# A helical minibinder for dUTPase, side chain by side chain

The starting design was a 65-residue minibinder that laid its second helix across strands and loops of deoxyuridine 5'-triphosphate nucleotidohydrolase (dUTPase). All structures and binding changes here were computed, and none was measured in a lab.

Target sequence: MTEYTLKIKLLKEDAKLPQYAHDNDAGMDLFSTEDKIINPGKHALILTGISIELPENTEAQIRPRSGLALKNGVTVLNTPGTIDAGYRGEIGIILINHGEKNFQVEKGMKIAQMVIKPIVKVNIEEVKMLSESQRGKGGFGSTGK

Starting design: SSYEAMQGNKRMVEMTERWLAALRARRASGNVSGEEAAELIADIAEDERILRWLRPKYRMQKASQ

Folding the sequences together gives this model.
Amino acid sequence: MTEYTLKIKLLKEDAKLPQYAHDNDAGMDLFSTEDKIINPGKHALILTGISIELPENTEAQIRPRSGLALKNGVTVLNTPGTIDAGYRGEIGIILINHGEKNFQVEKGMKIAQMVIKPIVKVNIEEVKMLSESQRGKGGFGSTGK
Amino acid sequence: SSYEAMQGNKRMVEMTERWLAALRARRASGNVSGEEAAELIADIAEDERILRWLRPKYRMQKASQ
Repeated sequence: MTEYTLKIKLLKEDAKLPQYAHDNDAGMDLFSTEDKIINPGKHALILTGISIELPENTEAQIRPRSGLALKNGVTVLNTPGTIDAGYRGEIGIILINHGEKNFQVEKGMKIAQMVIKPIVKVNIEEVKMLSESQRGKGGFGSTGK
Repeated sequence: SSYEAMQGNKRMVEMTERWLAALRARRASGNVSGEEAAELIADIAEDERILRWLRPKYRMQKASQ
């Protein structure tokens, strides 16, 4: 289903459209427009060259790439970075290098993921009892406990 | 959500400004090696760049309230 459309503006000639890595992934890859070396213990702003217009009642969340974290000790300093529907500025990623070696960011490199999520708002109601459910009775086994 | 995002951006701006002030004070102390001074210059420039990126985000979100 393609009910939602994410509008994306390329702000730079070498900017790349976000791409889902796999068909069923919740997150799409964001790409660097910069070459930059991030020394151990340092952080740097990496600009993506894009801005977005979110669908109504959605937000975007910036998340680290697990590969960079596991292999290089590099993660997103400003995570979880929530992008509100009204933001039209360039999307930037602040990377931090917790590793022991210099980390080279290259133009076109995947540096973070962006996930689009619906915003769910609820009315809060205090109750004395909750309704019964099949899982509620199961205790162990139904949730693996 | 817009209120919470505005508060988060405000905190990021304030935190960056405080950190930048500390870096500038360290540089101005005159008690740093040439290699440390070069590192401080680079760190200051990066945080100034981050601040320039952050401030329009804060103003833009405030205006959309």

Helix 2 began with an acidic stretch. Glu39 and Asp43 formed salt bridges to the target's Lys42, Glu46 paired with its Lys36, and Asp47 hydrogen-bonded to its His43. Further along, Arg49 paired with the target's Glu34, Trp53 lay over its Leu45, Gly92 and Ile94, and Lys57 and Met60 rested against its Tyr87. From helix 1, Met12 met the target's Asn78.

Each mutant was built on and compared with the working design, the best one up to that point.

## Along the face of helix 2

The first mutant combined D43E and M60E, and its predicted binding was indistinguishable from the starting design's. The longer Glu43 kept the salt bridge to the target's Lys42, although the binder's Glu39 lost its own. Glu60 gave up methionine's contact with the target's Tyr87. Neither mutation was kept.

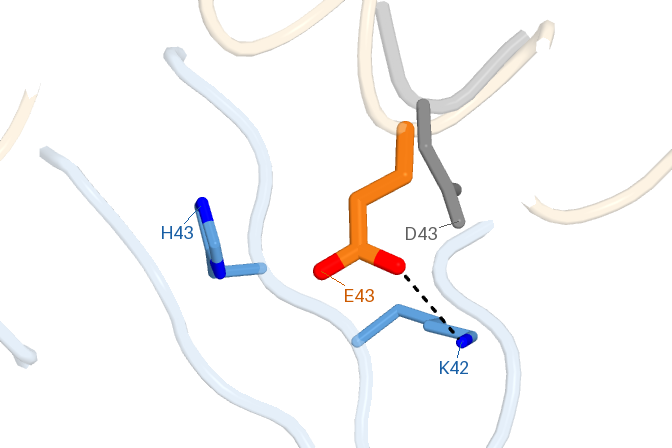
D43E beside the target's Lys42 and His43, with the old side chain in gray, the new one in orange and target residues in blue. In every panel, a dashed line is a polar contact in that particular model; a bond that most other predictions lack is treated as absent in the text.

For E46T, I50V, W53R and Q61H together, the predicted binding outlook was strongly negative. The mutant could not be placed reliably, so only the old contacts offered clues. Threonine removed the charge that had paired with the target's Lys36, and arginine put a charge where tryptophan had covered the target's nonpolar Leu45 and Ile94. Either could have been costly.

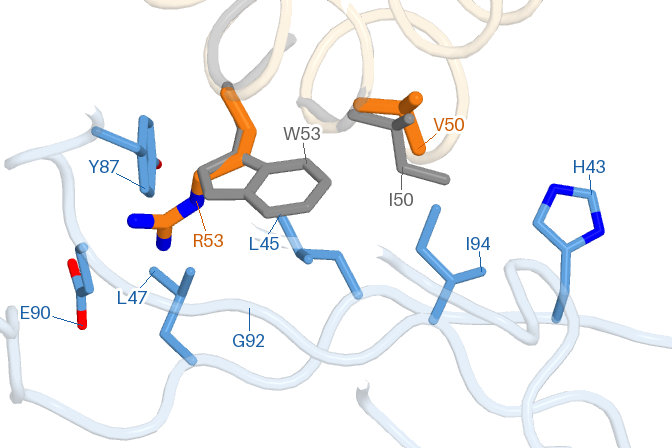
W53R and I50V, overlaid on the working design's pose near the target's Leu45, Gly92 and Ile94.

With R49A, W53M, K57W and Q61Y, predicted affinity declined sharply. Again no dependable binding position emerged. Alanine could not replace arginine's salt bridge to the target's Glu34, and methionine lacked the ring nitrogen that let tryptophan bond to the target's Glu90 backbone. The four effects could not be separated.

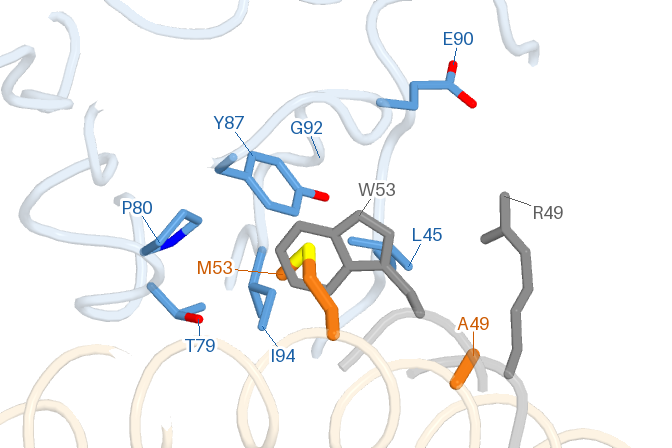
W53M and R49A with the target's Leu45, Glu90, Gly92 and Ile94.

## Helix 1 and the tip of helix 2

The M12L mutation was computed to be neutral for binding. Leucine sat against the target's Asn78 as methionine had, a similarly sized nonpolar group doing a similar job. The binder's Trp19 gained contact with the target's His43 and Leu77 without evident benefit, and the starting design stayed.

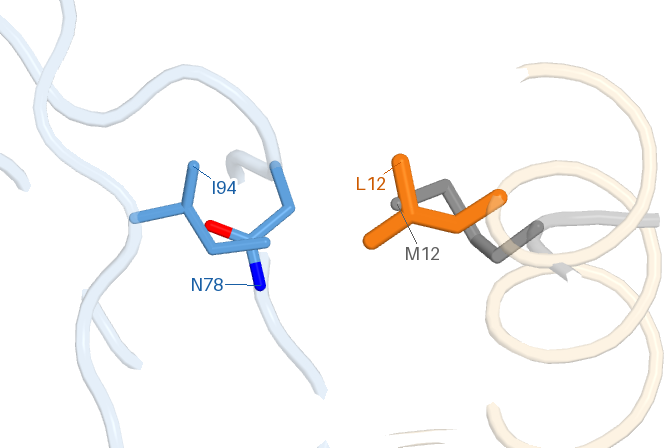
M12L near the target's Asn78 and Ile94.

Next came S64R, whose modelled binding was stronger than the working design's. Serine had made no lasting contact, whereas arginine just reached the target's Asp84 and Gly86, where its positive charge may have suited the aspartate. On helix 1, Ala5 settled against the target's Thr82, and Trp19 against its His43 and Leu77. S64R was carried forward.

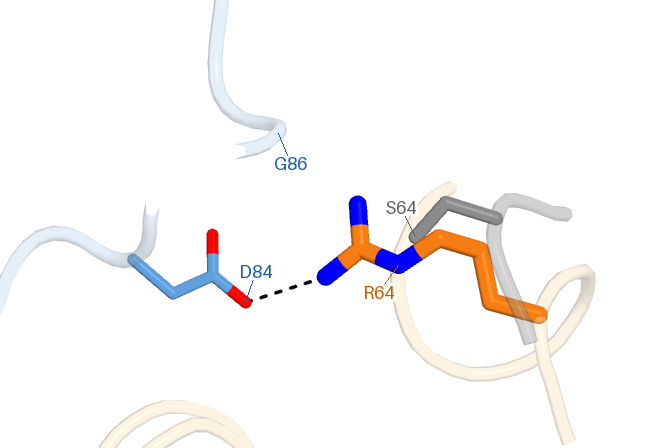
S64R with the target's Asp84 and Gly86.

## The central strands and Thr82 of the target

In the D47F mutant, the predicted hold on the target was far weaker. Asp47 had hydrogen-bonded to the target's His43, and with phenylalanine there the binder had no trustworthy placement. The lost bond, the added bulk or both could have been responsible.

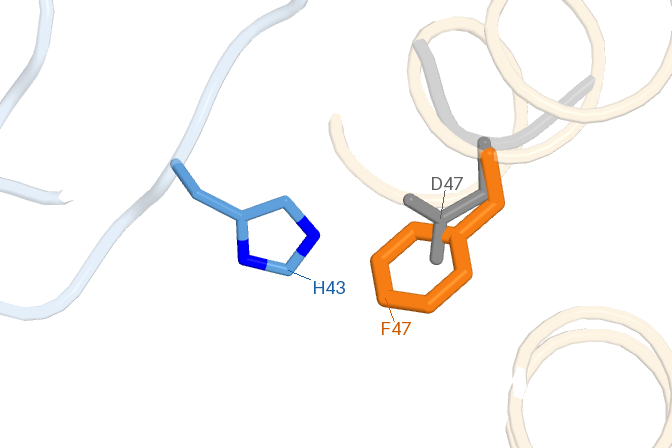
D47F beside the target's His43.

Set against the working design, a mutant carrying R11A and W53Y came out about equal in predicted binding. Position 11 had no steady partner before or after. Tyr53 kept tryptophan's contacts with the target's Leu45, Gly92 and Glu90 backbone, exchanged Ile94 for Leu47, and added a hydrogen bond to the Gly92 backbone. The binder's Ile50 took up the contact with Ile94. This pair was not adopted.

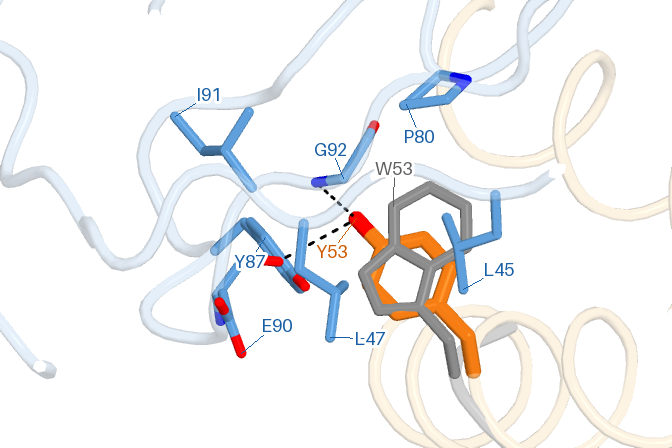
W53Y among the target's Leu45, Leu47, Glu90 and Gly92.

Pairing G8E with W53Y gave a positive binding forecast. Tyr53 and Ile50 behaved as in the previous mutant. Where glycine had offered no side chain, Glu8 lay against the target's Pro80 and Thr82 and hydrogen-bonded to both the backbone and side chain of that threonine. This new anchor for helix 1 was a plausible source of the gain, though G8E was never tried alone. Both mutations joined the working design.

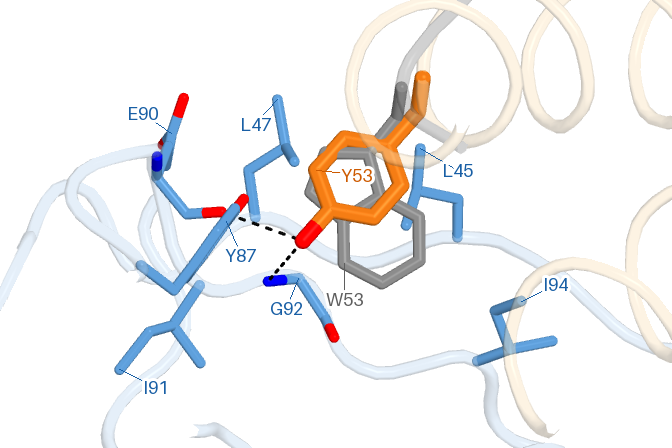
W53Y with the target's Leu45, Leu47, Gly92 and Ile94.

With E8D and I50V, computed affinity fell. Each mutation shortened a side chain by one carbon. Asp8 lost the hydrogen bonds to the target's Thr82 and only grazed its Pro80, while Val50 drew back from its Ile94. Since the chemistry was conserved, reach seemed to matter at one or both positions.

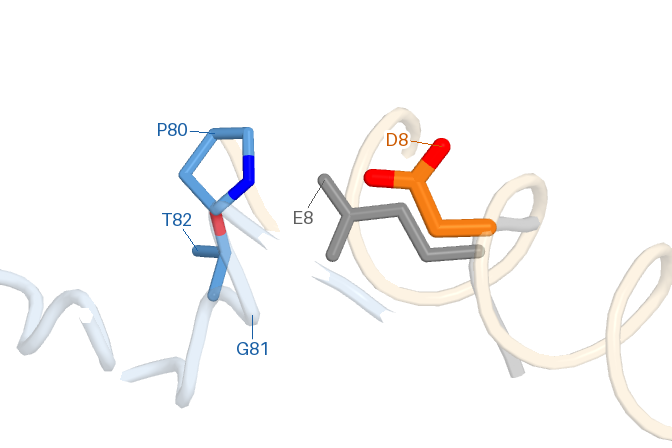
E8D beside the target's Pro80, Gly81 and Thr82.

The combination of E8K, W19Q, E46L and Q61E was predicted to hurt binding badly. No reliable complex emerged, but several established contacts were at stake: Glu8 with the target's Thr82, Trp19 with its His43 and Leu77, and Glu46 with its Lys36. No single mutation could be blamed.

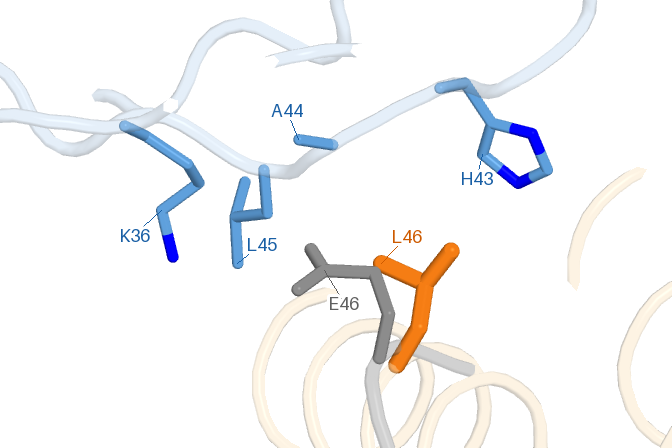
E46L with the target's Lys36, Ala44 and Leu45.

Y53L was assessed alone, and its modelled binding was much weaker than the working design's. Leucine still touched the target's Leu45 but lost Leu47 and Gly92, along with the hydrogen bonds to the Glu90 and Gly92 backbone. Nonpolar character alone apparently fell short here, where tyrosine and tryptophan each offered a broad ring and a hydrogen-bond donor.

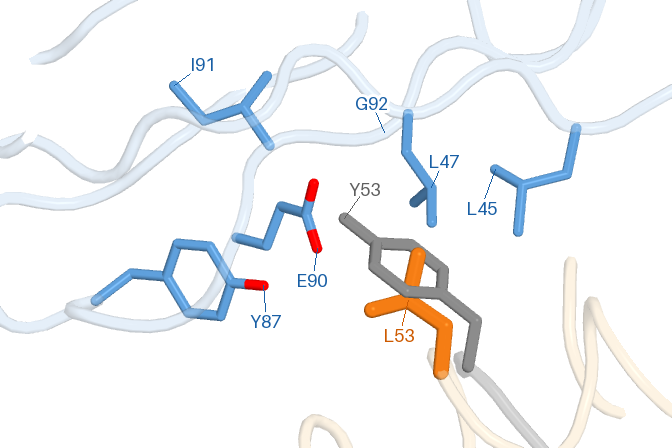
Y53L among the target's Leu45, Leu47, Glu90 and Gly92.

## Around the target's Lys42, His43 and Leu77

The mutant with M12L, M15K, T16I and M60E was predicted to grip the target more tightly. Leu12 reached the target's Leu77 as well as Asn78. Ile16 newly brushed the target's His43 and Leu77, Glu60 skimmed its Gly86, and position 15 remained without a partner. A more nonpolar face toward Leu77 may have helped, but M12L alone had been neutral earlier, and no mutation could be singled out. All four were carried forward.

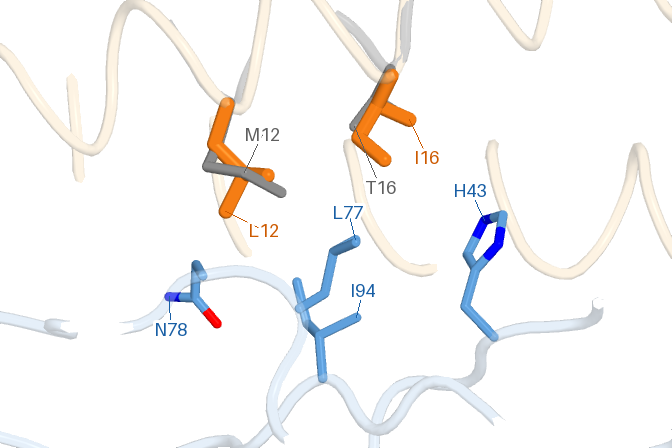
M12L and T16I near the target's His43, Leu77 and Asn78.

Compared with this new working design, the E39W and E46L mutant was far inferior in predicted binding. Its position on the target was uncertain. The two glutamates had formed salt bridges to the target's Lys42 and Lys36, and uncharged replacements presumably suited those lysines poorly.

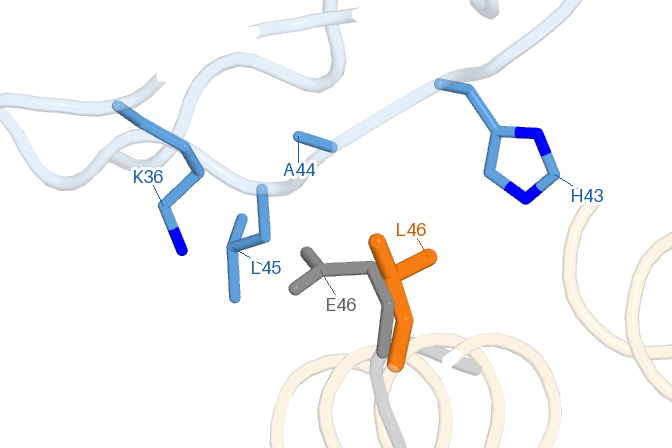
E46L near the target's Lys36, His43, Ala44 and Leu45.

With Q7M, V13I, E14Q and W19F, expected affinity held steady. The first three positions made no stable target contact in either form. The smaller Phe19 stayed against the target's His43 but lost Leu77, suggesting some latitude in ring size. The working design was unchanged.

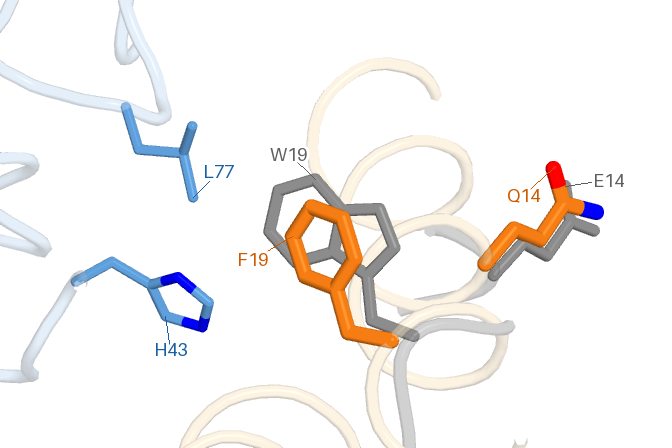
W19F and E14Q with the target's His43 and Leu77.

## Around the target's Leu45 and Glu34

For E8A with Y53W, the computed binding outlook was negative. Alanine lost the hydrogen bonds to the target's Thr82, and the binder's Ser1 lost its backbone bond to the target's Glu59. Trp53 regained the target's Ile94 but gave up Leu47 and the Gly92 hydrogen bond. Because the two rings had seemed comparable earlier, losing Glu8 was the likelier cause.

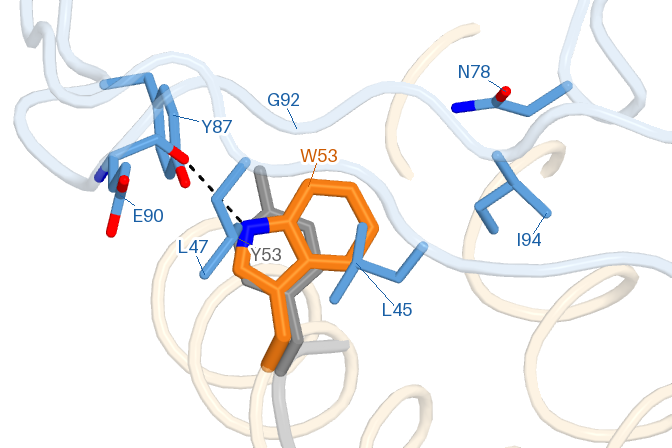
Y53W among the target's Leu45, Leu47, Glu90, Gly92 and Ile94.

With S2G, I16L, R49W and K57M, predicted affinity dropped steeply. Trp49 lay against the target's Leu45 and Leu47 but lacked arginine's salt bridge to Glu34 and hydrogen bond to the Leu45 backbone. The binder's Tyr53 lost Leu47, perhaps displaced by the new ring. Met57 kept the target's Tyr87, while Gly2 loosened from its Asp84 and Leu16 and Trp19 lost its Leu77, so the damage may have been shared.

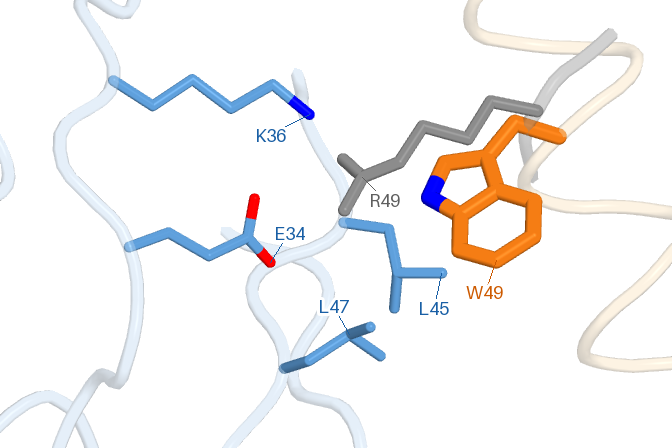
R49W with the target's Glu34, Lys36, Leu45 and Leu47.

Together, W19Y, R49D, L54W and Q61H were computed to hurt binding severely. Asp49 lost arginine's polar bonds and put a negative charge where the target's Glu34 had found a positive one. Tyr19 lost the target's Leu77, His61 and Ser2 slipped from its Asp84, and Glu39 parted from its Lys42. Trp54 gained contact with the target's Leu45 and Ile94, which evidently did not compensate.

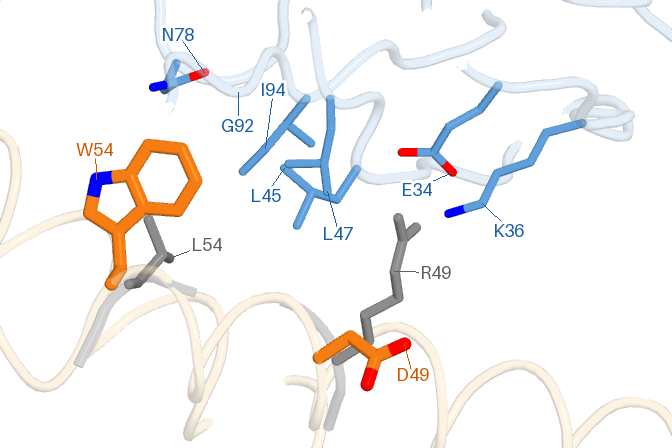
R49D and L54W near the target's Glu34, Lys36, Leu45 and Ile94.

## The whole interface

The best design carried G8E, M12L, M15K, T16I, W53Y, M60E and S64R, and it was predicted to bind far better than the start.

Final design: SSYEAMQENKRLVEKIERWLAALRARRASGNVSGEEAAELIADIAEDERILRYLRPKYREQKARQ

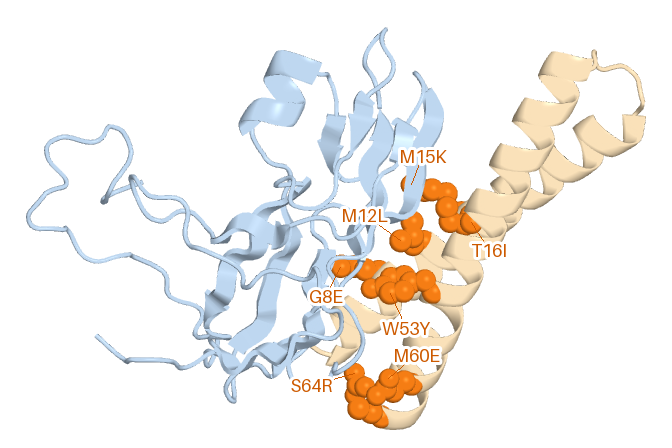
The final complex, with the target in pale blue, the binder in pale orange and side chains that differ from the start as orange spheres.

At the center of the interface, the predictions favored a hydrogen-bonding aromatic at binder position 53, over the target's Leu45 and Gly92, with Ile50 alongside against its Ile94. They also favored matched polar partners along helix 2: acids at 39, 43 and 46 for the target's Lys42 and Lys36, aspartate at 47 for its His43, and arginine at 49 for its Glu34. Arginine at 64 extended the pattern, forming a salt bridge to the target's Asp84 in the final model.

On helix 1, they favored a glutamate at 8, long enough to reach the target's Thr82, and nonpolar side chains at 12 and 16 with an aromatic at 19, facing its His43, Leu77 and Asn78.

The clearest things to avoid were leucine at 53 and phenylalanine at 47, each predicted to be very harmful alone. Every mutant that replaced Glu46 or Arg49 also fared far worse, though always alongside other mutations. Overall, the predictions favored adding contacts around the edges while preserving the polar bonds at the center.